# Fitting a nanobody to an HPt domain-containing protein

Let's begin with the surface our binder covers. The target is an HPt domain-containing protein from Pirellulaceae, and the site is a patch of helices bordered by loops, where methionine, leucine and isoleucine lie among acidic and basic side chains.

Here is the target: MIKSKQLIPRFAEAISRLGGDEGLLREMAAITSADLPEVINETDQALCAGKSDQAASGLHKLKGMLSTFETGGATIEIEEMLSFARHREVAKAKTKFDHHRSEIDELVAEIALIATESFCGSGFQPALPIRFRKP

And here is our starting nanobody, numbered sequentially along the chain: QVQLVQSGGGLVQAGGSLRLSCAASVRISRIFLMGWYRQAPGKQRELVADILLRRAPNYADSGKGRFTISRDNAKNTVYLQMNRLKPEDTAVYYCHAQLTFYGDDEAWGQGTQVTVSS

Co-folded model of the target and the binder:
């Protein structure tokens, strides 16, 4: 079992984007982990059924969820899957999804690990508050 | 599906206080962002205050120092305490929730009138 302390380097960029607020990232991970299984399942079902609009919607949501934690690797590949689905090339999107599925599953598992671990973080205040509201 | 039910509001003289309440149909500890907006006649809806998870509250300049947002997880309720009210605080106040940071899932309360007489 990977402890959350060993996962800090992987999510260092995400923590930096949140102004250093590791506690906020852990709370976001809890929300994300609660929703991820259903989003992945619905996305996979839409891809299997050749439903371009539903697949694109699922891939878009999946990208948004995962890119909060990591902007490279599997999330770049999800962007290509999304492009295929939007151009009604769902079979190509499905093939790419299956090819990268283990990378996605690994990231999902690591997000879940930081969500469940007790955090006695430092008293250090972030330099600037982070806002997620869209204009 | 989240439902937000507001209570409080009404008519108060300038310098007075009101407390607005917003009860959610789900655990508010599961809601990413909750807050209050207001809309005065002829104006756009504007943010008053919000709370992002367990972070420090955020306040718009118009109410800073006079308004306090808080949450009570046990009662599934978010409050807006408004002190030293001014006539320009007259508006319909709306509770708002954004369920997640990655989706468009949001909910609005029904609105409550706050009227501050001079």
């Amino acid at each position: 079992m990977i402890k959350s302390k060993q996962l800090i380097p992987r999510f260092a960029e995400a923590i930096s984007r949140l102004g250093g607020d590791e506690g906020l990232l852990r709370e976001m991970a809890a929300i994300t982990s609660a929703d991820l299984p259903e989003v992945i399942n619905e996305t996979d079902q839409a891809l299997c059924a050749g439903k371009s609009d539903q697949a694109a919607s699922g891939l878009h949501k999946l990208k948004g969820m995962l890119s909060t934690f990591e902007t490279g690797g599997a999330t770049i590949e999800i962007e290509e899957m999304l492009s295929f689905a939007r151009h009604r090339e769902v079979a190509k999107a499905k093939t790419k999804f299956d090819h990268h599925r283990s990378e996605i599953d690994e990231l999902v598992a690591e997000i879940a690990l930081i969500a469940t671990e007790s955090f006695c973080g430092s008293g250090f205040q972030p330099a600037l508050p982070i806002r997620f509201r869209k204009p | 599906q989240v439902q937000l039910v507001q209570s409080g509001g009404g008519l108060v003289q300038a310098g007075g206080s009101l407390r607005l309440s917003c009860a959610a149909s789900v655990r508010i500890s599961r809601i990413f962002l909750m807050g209050w907006y207001r809309q005065a006649p002829g104006k756009q809806r504007e943010l008053v205050a919000d709370i992002l998870l367990r972070r420090a509250p955020n306040y718009a300049d118009s109410g800073k120092g006079r308004f306090t947002i808080s949450r009570d997880n046990a009662k599934n309720t978010v409050y807006l305490q408004m002190n030293r009210l001014k006539p320009e605080d007259t508006a319909v106040y709306y509770c708002h929730a954004q369920l997640t940071f990655y989706g468009d899932d949001e909910a609005w309360g029904q609105g409550t009138q706050v009227t501050v007489s001079s």

Every structure and binding verdict you'll meet is computed rather than measured. Each variant adds a mutation to the best design so far, which I'll call the working design.

## 1. Y102K

We start in the binder's CDR3, where Tyr102 rests against the target's Ile31, Asp35, Lys61 and Met65 and hydrogen-bonds to Asp35. Honestly, the Y102K mutant looks like a big step backward in predicted binding. No reliable pose emerges. Lysine could in principle pair with aspartate, but that apparently cannot replace a broad aromatic ring.

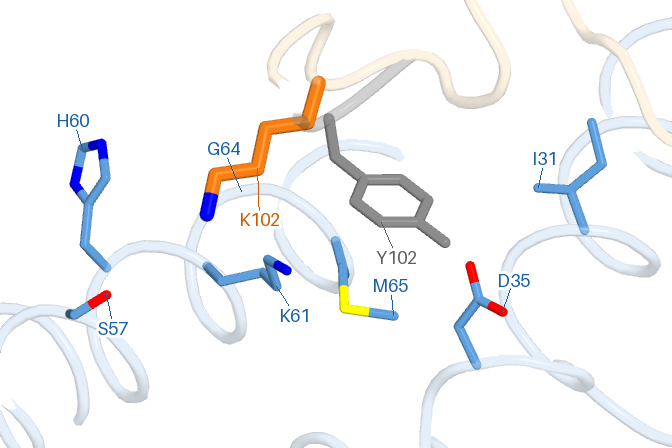
Y102K near target Ile31, Asp35, Lys61 and Met65, with the old side chain gray, the new one orange and target residues blue. Here and below, any dashes link polar atoms that lie close in one sampled model; the text follows the consensus of the predictions, so the two can differ.

## 2. L52E

Over in CDR2, the binder's Leu52 touches the target's Leu24. Versus the working design, the L52E variant is predicted to be the weaker binder. Its placement is uncertain, though a charge beside a leucine plausibly costs more than it returns.

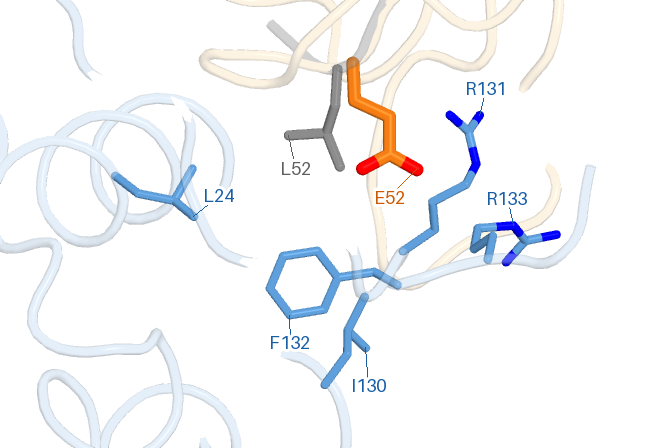
L52E with target Leu24, Arg131, Phe132 and Arg133.

## 3. F101H

Phe101, in CDR3, lies against target Met28 and Thr68. The predicted affinity conferred by F101H roughly equals that of the working design. Histidine keeps both contacts and hydrogen-bonds to target Thr32 and Thr68, while binder Gln98 reaches target Lys134. The new bonds may only repay the cost of pulling a polar ring out of water. We keep phenylalanine.

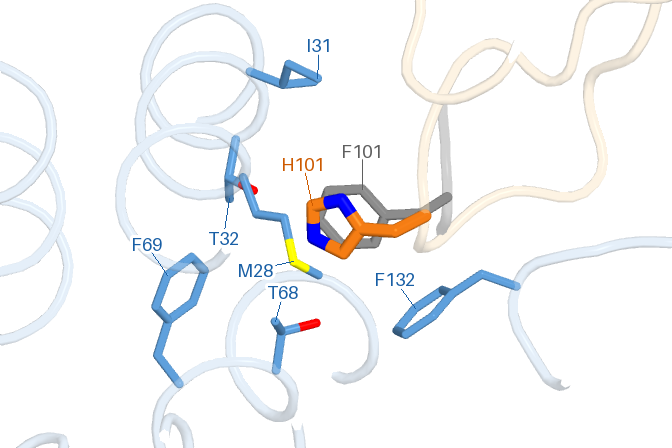
F101H among target Met28, Thr32 and Thr68.

## 4. R54S

Arg54, in CDR2, leans on the target's Glu27. Carrying R54S, the binder forms a modelled interaction that is stronger than that of the working design. Position 54 now hydrogen-bonds to Glu27 through both backbone and side chain. Notice that arginine, despite its charge, makes no salt bridge here, so a small polar residue probably fits better. R54S joins the working design.

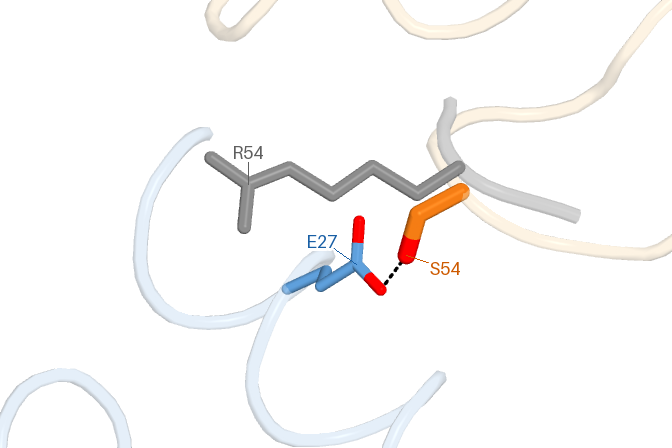
R54S beside target Glu27.

## 5. Y102L

In this background, binder Tyr102 touches target Thr32 as well as Ile31, Asp35, Lys61 and Met65. With Y102L, predicted binding weakens sharply, and there is no trustworthy pose to inspect. Leucine is greasy but lacks the ring and hydroxyl, which suggests that hydrophobicity alone is not enough.

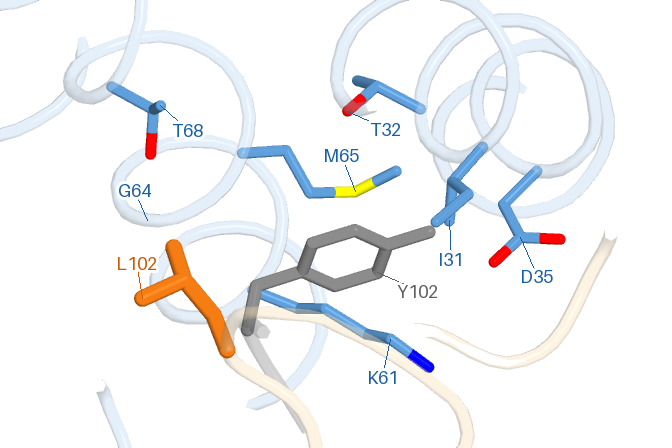
Y102L with target Ile31, Thr32, Asp35, Lys61 and Met65.

## 6. N58D

Asn58, in CDR2, has no consistent partner in the working design. Honestly, the N58D mutant looks like a wash in the predictions. Aspartate forms a salt bridge with target Arg133, while binder Tyr102 loses target Thr32. Perhaps gain and loss cancel. Asparagine stays.

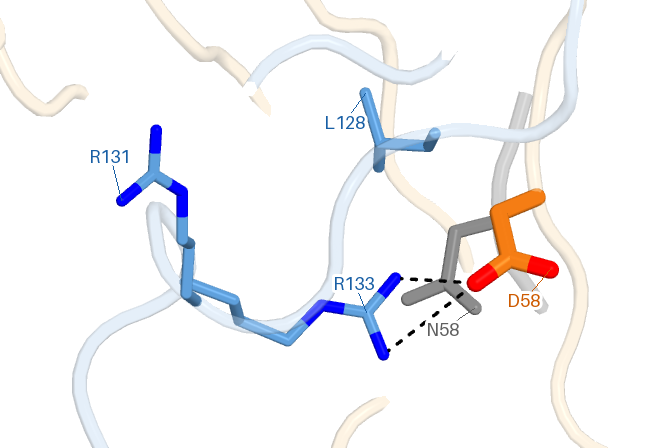
N58D near target Leu128, Arg131 and Arg133.

## 7. L53P

Leu53, also in CDR2, sits against target Glu27 and Ile31. Versus the working design, the L53P variant is expected to be a far weaker binder. It cannot be placed with confidence. Proline removes leucine's reach and constrains the backbone, and either could be responsible.

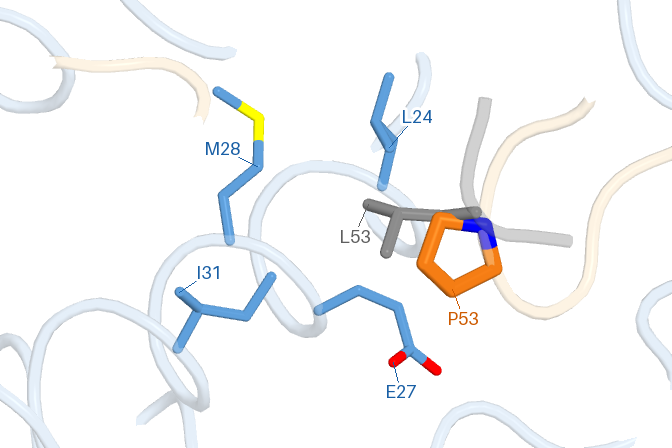
L53P with target Leu24, Glu27, Met28 and Ile31.

## 8. L53N

Now that same leucine, over target Glu27 and Ile31, becomes asparagine. The computed affinity conferred by L53N trails far behind that of the working design, again without a dependable pose. Asparagine is close to leucine in size and lacks proline's rigidity, so lost hydrophobic packing is the simplest reading of both results.

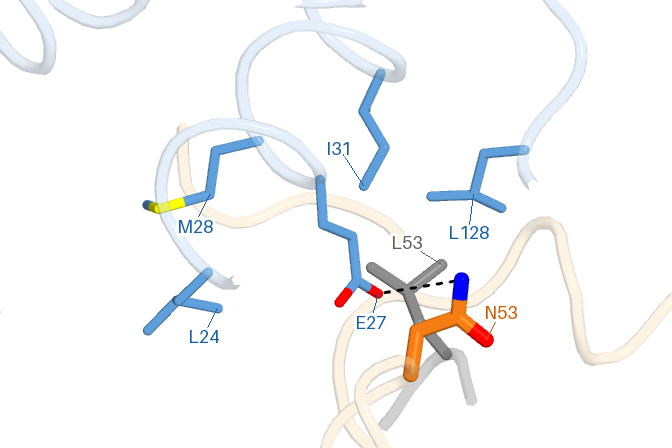
L53N with target Leu24, Glu27, Ile31 and Leu128.

## 9. Y102N

Back to binder Tyr102, which spans target residues from Ile31 to Met65. Carrying Y102N, the binder forms a predicted interaction that is weaker than that of the working design. The pose shifts, and asparagine only grazes target Gly64 and Ser67. Binder Arg30, Leu53 and Thr100 pick up target Asp35, Leu24 and Gly64 respectively, while binder Leu33 leaves target Arg133. The rearrangement seems unable to make up for the missing ring.

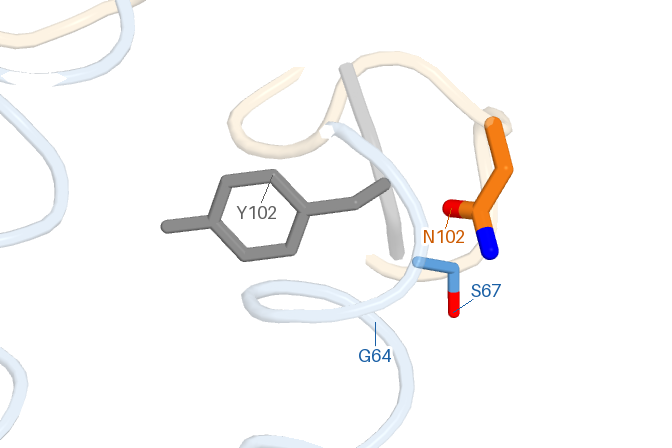
Y102N near target Gly64 and Ser67.

## 10. Y102W

Next, tryptophan replaces that tyrosine and the hydroxyl bonded to target Asp35. With Y102W, predicted binding holds about steady. Tryptophan covers the same target residues plus Gly64, without the hydrogen bond. Target Ile31 gains binder Phe101 and loses binder Leu53. I take this to mean that a large aromatic surface can stand in for tyrosine, although we keep the original.

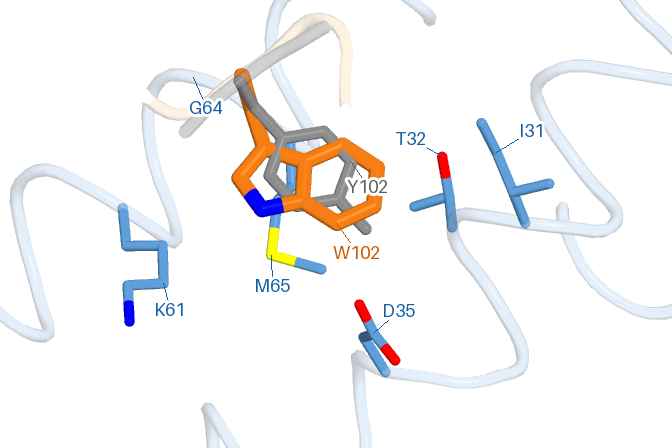
Y102W among target Ile31, Asp35, Lys61, Gly64 and Met65.

## 11. L99R

Leu99, in CDR3, only brushes target Ile31. Honestly, the L99R mutant looks like a large improvement in predicted binding. Arginine makes a salt bridge with target Asp35, and over in CDR1, binder Arg27 and Arg30 both pair with target Glu117. An underused position now complements an acid, which may settle the nanobody so that CDR1 can engage. The working design now carries R54S and L99R.

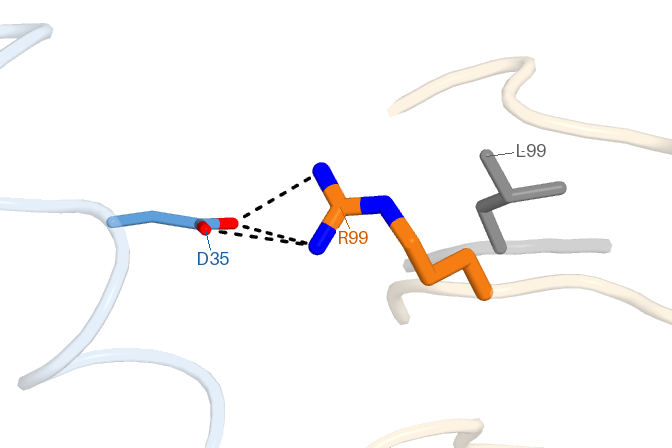
L99R beside target Asp35.

## 12. F32L

Phe32, in CDR1, nestles among target Met28, Ile31 and Phe132. Versus the working design, the F32L variant is predicted to bind more weakly. Leucine reaches only Phe132. The CDR1 salt bridges to target Glu117 disappear, though binder Arg30 finds the backbone of target Ala30. The full ring is probably needed to span this hydrophobic cluster.

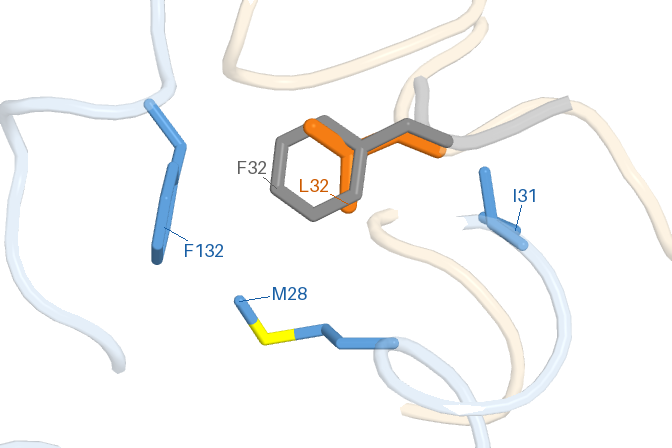
F32L with target Met28, Ile31 and Phe132.

## 13. T100S

Thr100, in CDR3, also touches target Ile31. The modelled affinity conferred by T100S trails that of the working design. Serine holds no lasting contact, and the CDR1 bridges to target Glu117 are lost. A single methyl group appears to help seat the binder.

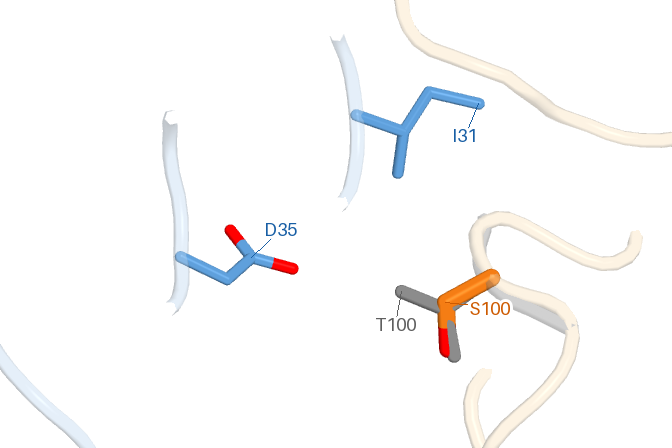
T100S near target Ile31 and Asp35.

## 14. Y102A

Here alanine replaces binder Tyr102, which still contacts target Ile31, Thr32, Asp35, Lys61 and Met65. Carrying Y102A, the binder forms a computed interaction far weaker than that of the working design. The pose moves, leaving alanine against target Gly64. Binder Leu52 gains target Leu24, but CDR1 loses its bridges to Glu117. A methyl group presumably fills too little of the ring's space.

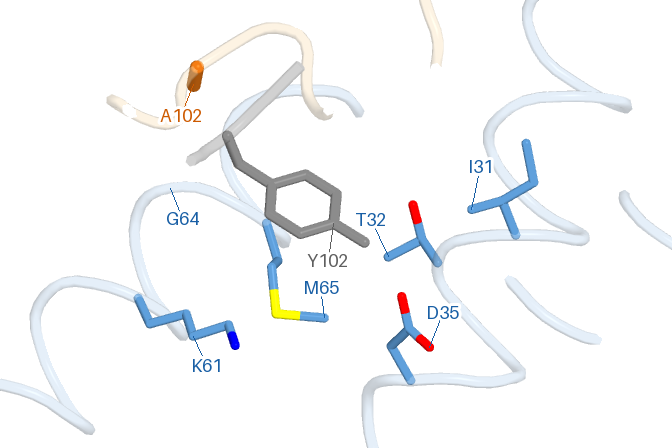
Y102A with target Ile31, Asp35, Lys61, Gly64 and Met65.

## 15. E106D

Further along CDR3, Glu106 forms a salt bridge with target Lys134. With E106D, expected binding is essentially unchanged. Aspartate keeps the bridge and lies against the lysine, whose flexibility likely accommodates the shorter acid. We retain glutamate.

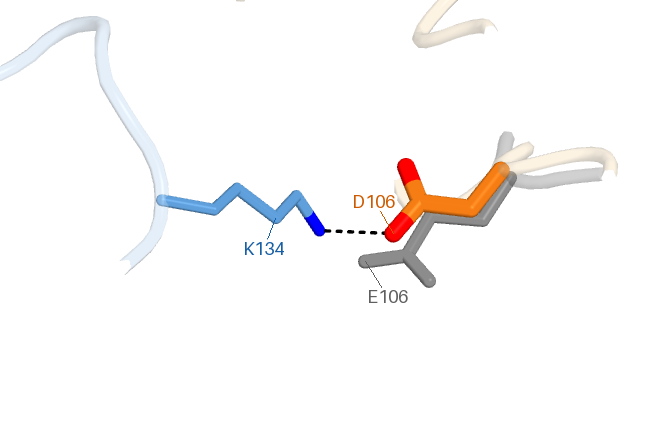
E106D beside target Lys134.

## 16. Y102H

Now histidine takes the place of binder Tyr102, between target Ile31, Asp35 and Met65. Honestly, the Y102H mutant looks like a major step backward in the predictions. No convincing pose appears. Histidine is aromatic, but its ring is probably too small and polar for this patch.

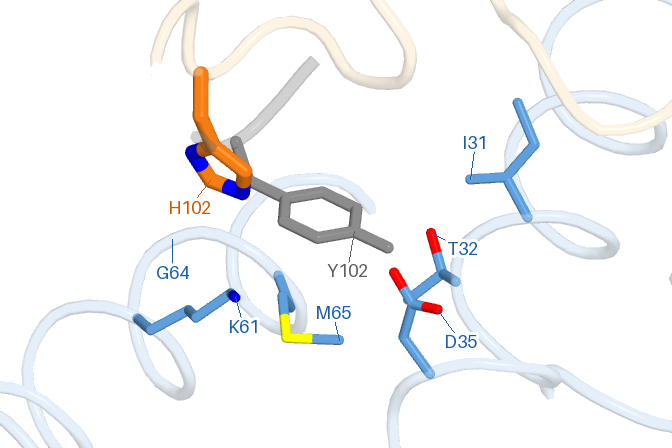
Y102H with target Ile31, Thr32, Asp35, Lys61 and Met65.

## 17. Y102W

We revisit tryptophan, now that binder Tyr102 shares target Asp35 with binder Arg99. Versus the working design, the Y102W variant is predicted to be about as good a binder. The packing survives, the hydrogen bond goes, and binder Asp104 gains a salt bridge to target Lys61. Again a large ring seems sufficient, and again tyrosine stays.

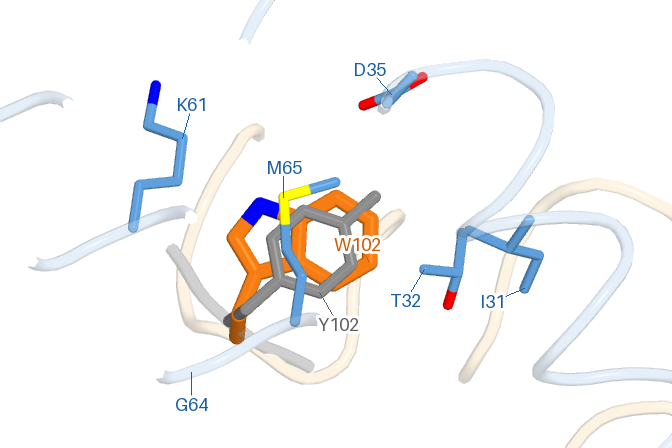
Y102W among target Ile31, Thr32, Asp35, Lys61 and Met65.

## 18. R99H

Binder Arg99 pairs with target Asp35. The predicted affinity conferred by R99H falls far below that of the working design. Histidine finds no stable partner, and the CDR1 bridges to target Glu117 vanish. Binder Leu52 meets target Leu24, and binder Ala56 makes a backbone hydrogen bond to target Gln125, without compensating. Like leucine, histidine probably lacks the reach and charge to engage Asp35.

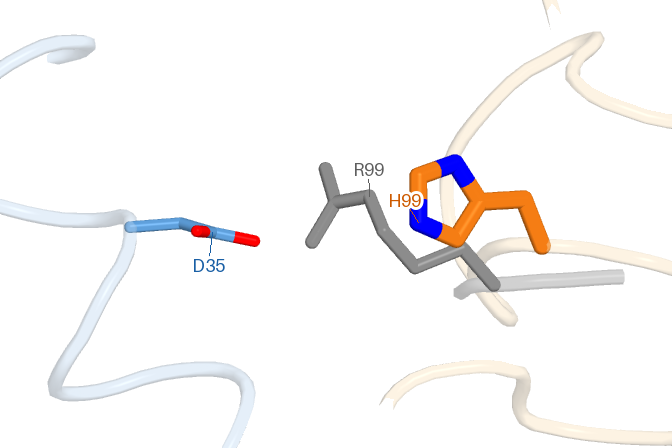
R99H beside target Asp35.

## What this target wants

The best design overall carries R54S and L99R. It has a confidently modelled interface and is predicted to bind far better than our starting nanobody.

Here is its sequence: QVQLVQSGGGLVQAGGSLRLSCAASVRISRIFLMGWYRQAPGKQRELVADILLSRAPNYADSGKGRFTISRDNAKNTVYLQMNRLKPEDTAVYYCHAQRTFYGDDEAWGQGTQVTVSS

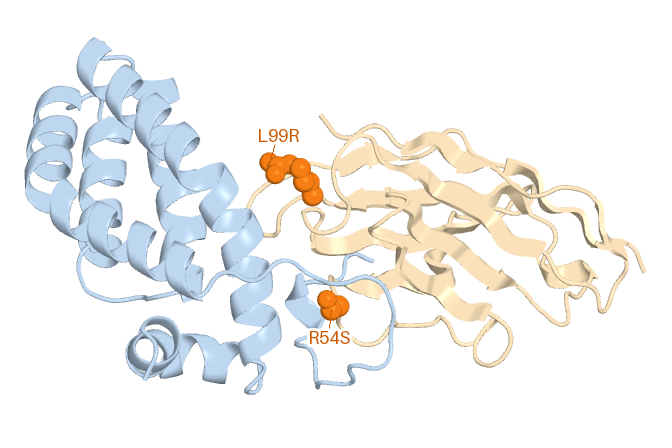
The final complex, with the target pale blue, the binder pale orange and the side chains from R54S and L99R as orange spheres.

So what should you take home? The predictions favor hydrophobic cover around the target's Met28 and Ile31, supplied by binder Phe32, Leu53 and Thr100. They favor a large aromatic at binder position 102, either tyrosine or tryptophan, reaching across to target Lys61 and Met65.

Around that core, they favor a suitable partner for each target acid: binder Arg99 for Asp35, a small hydrogen-bonding Ser54 alongside Arg55 for Glu27, and the CDR1 arginines for Glu117. Binder positions 58, 101 and 106 tolerate the substitutions we've seen, but extra contacts there bring no predicted gain.

Finally, they argue against trimming the binder's side chains at 32, 100 or 102, putting glutamate at 52, putting proline or asparagine at 53, or giving up the long, positively charged side chain at 99.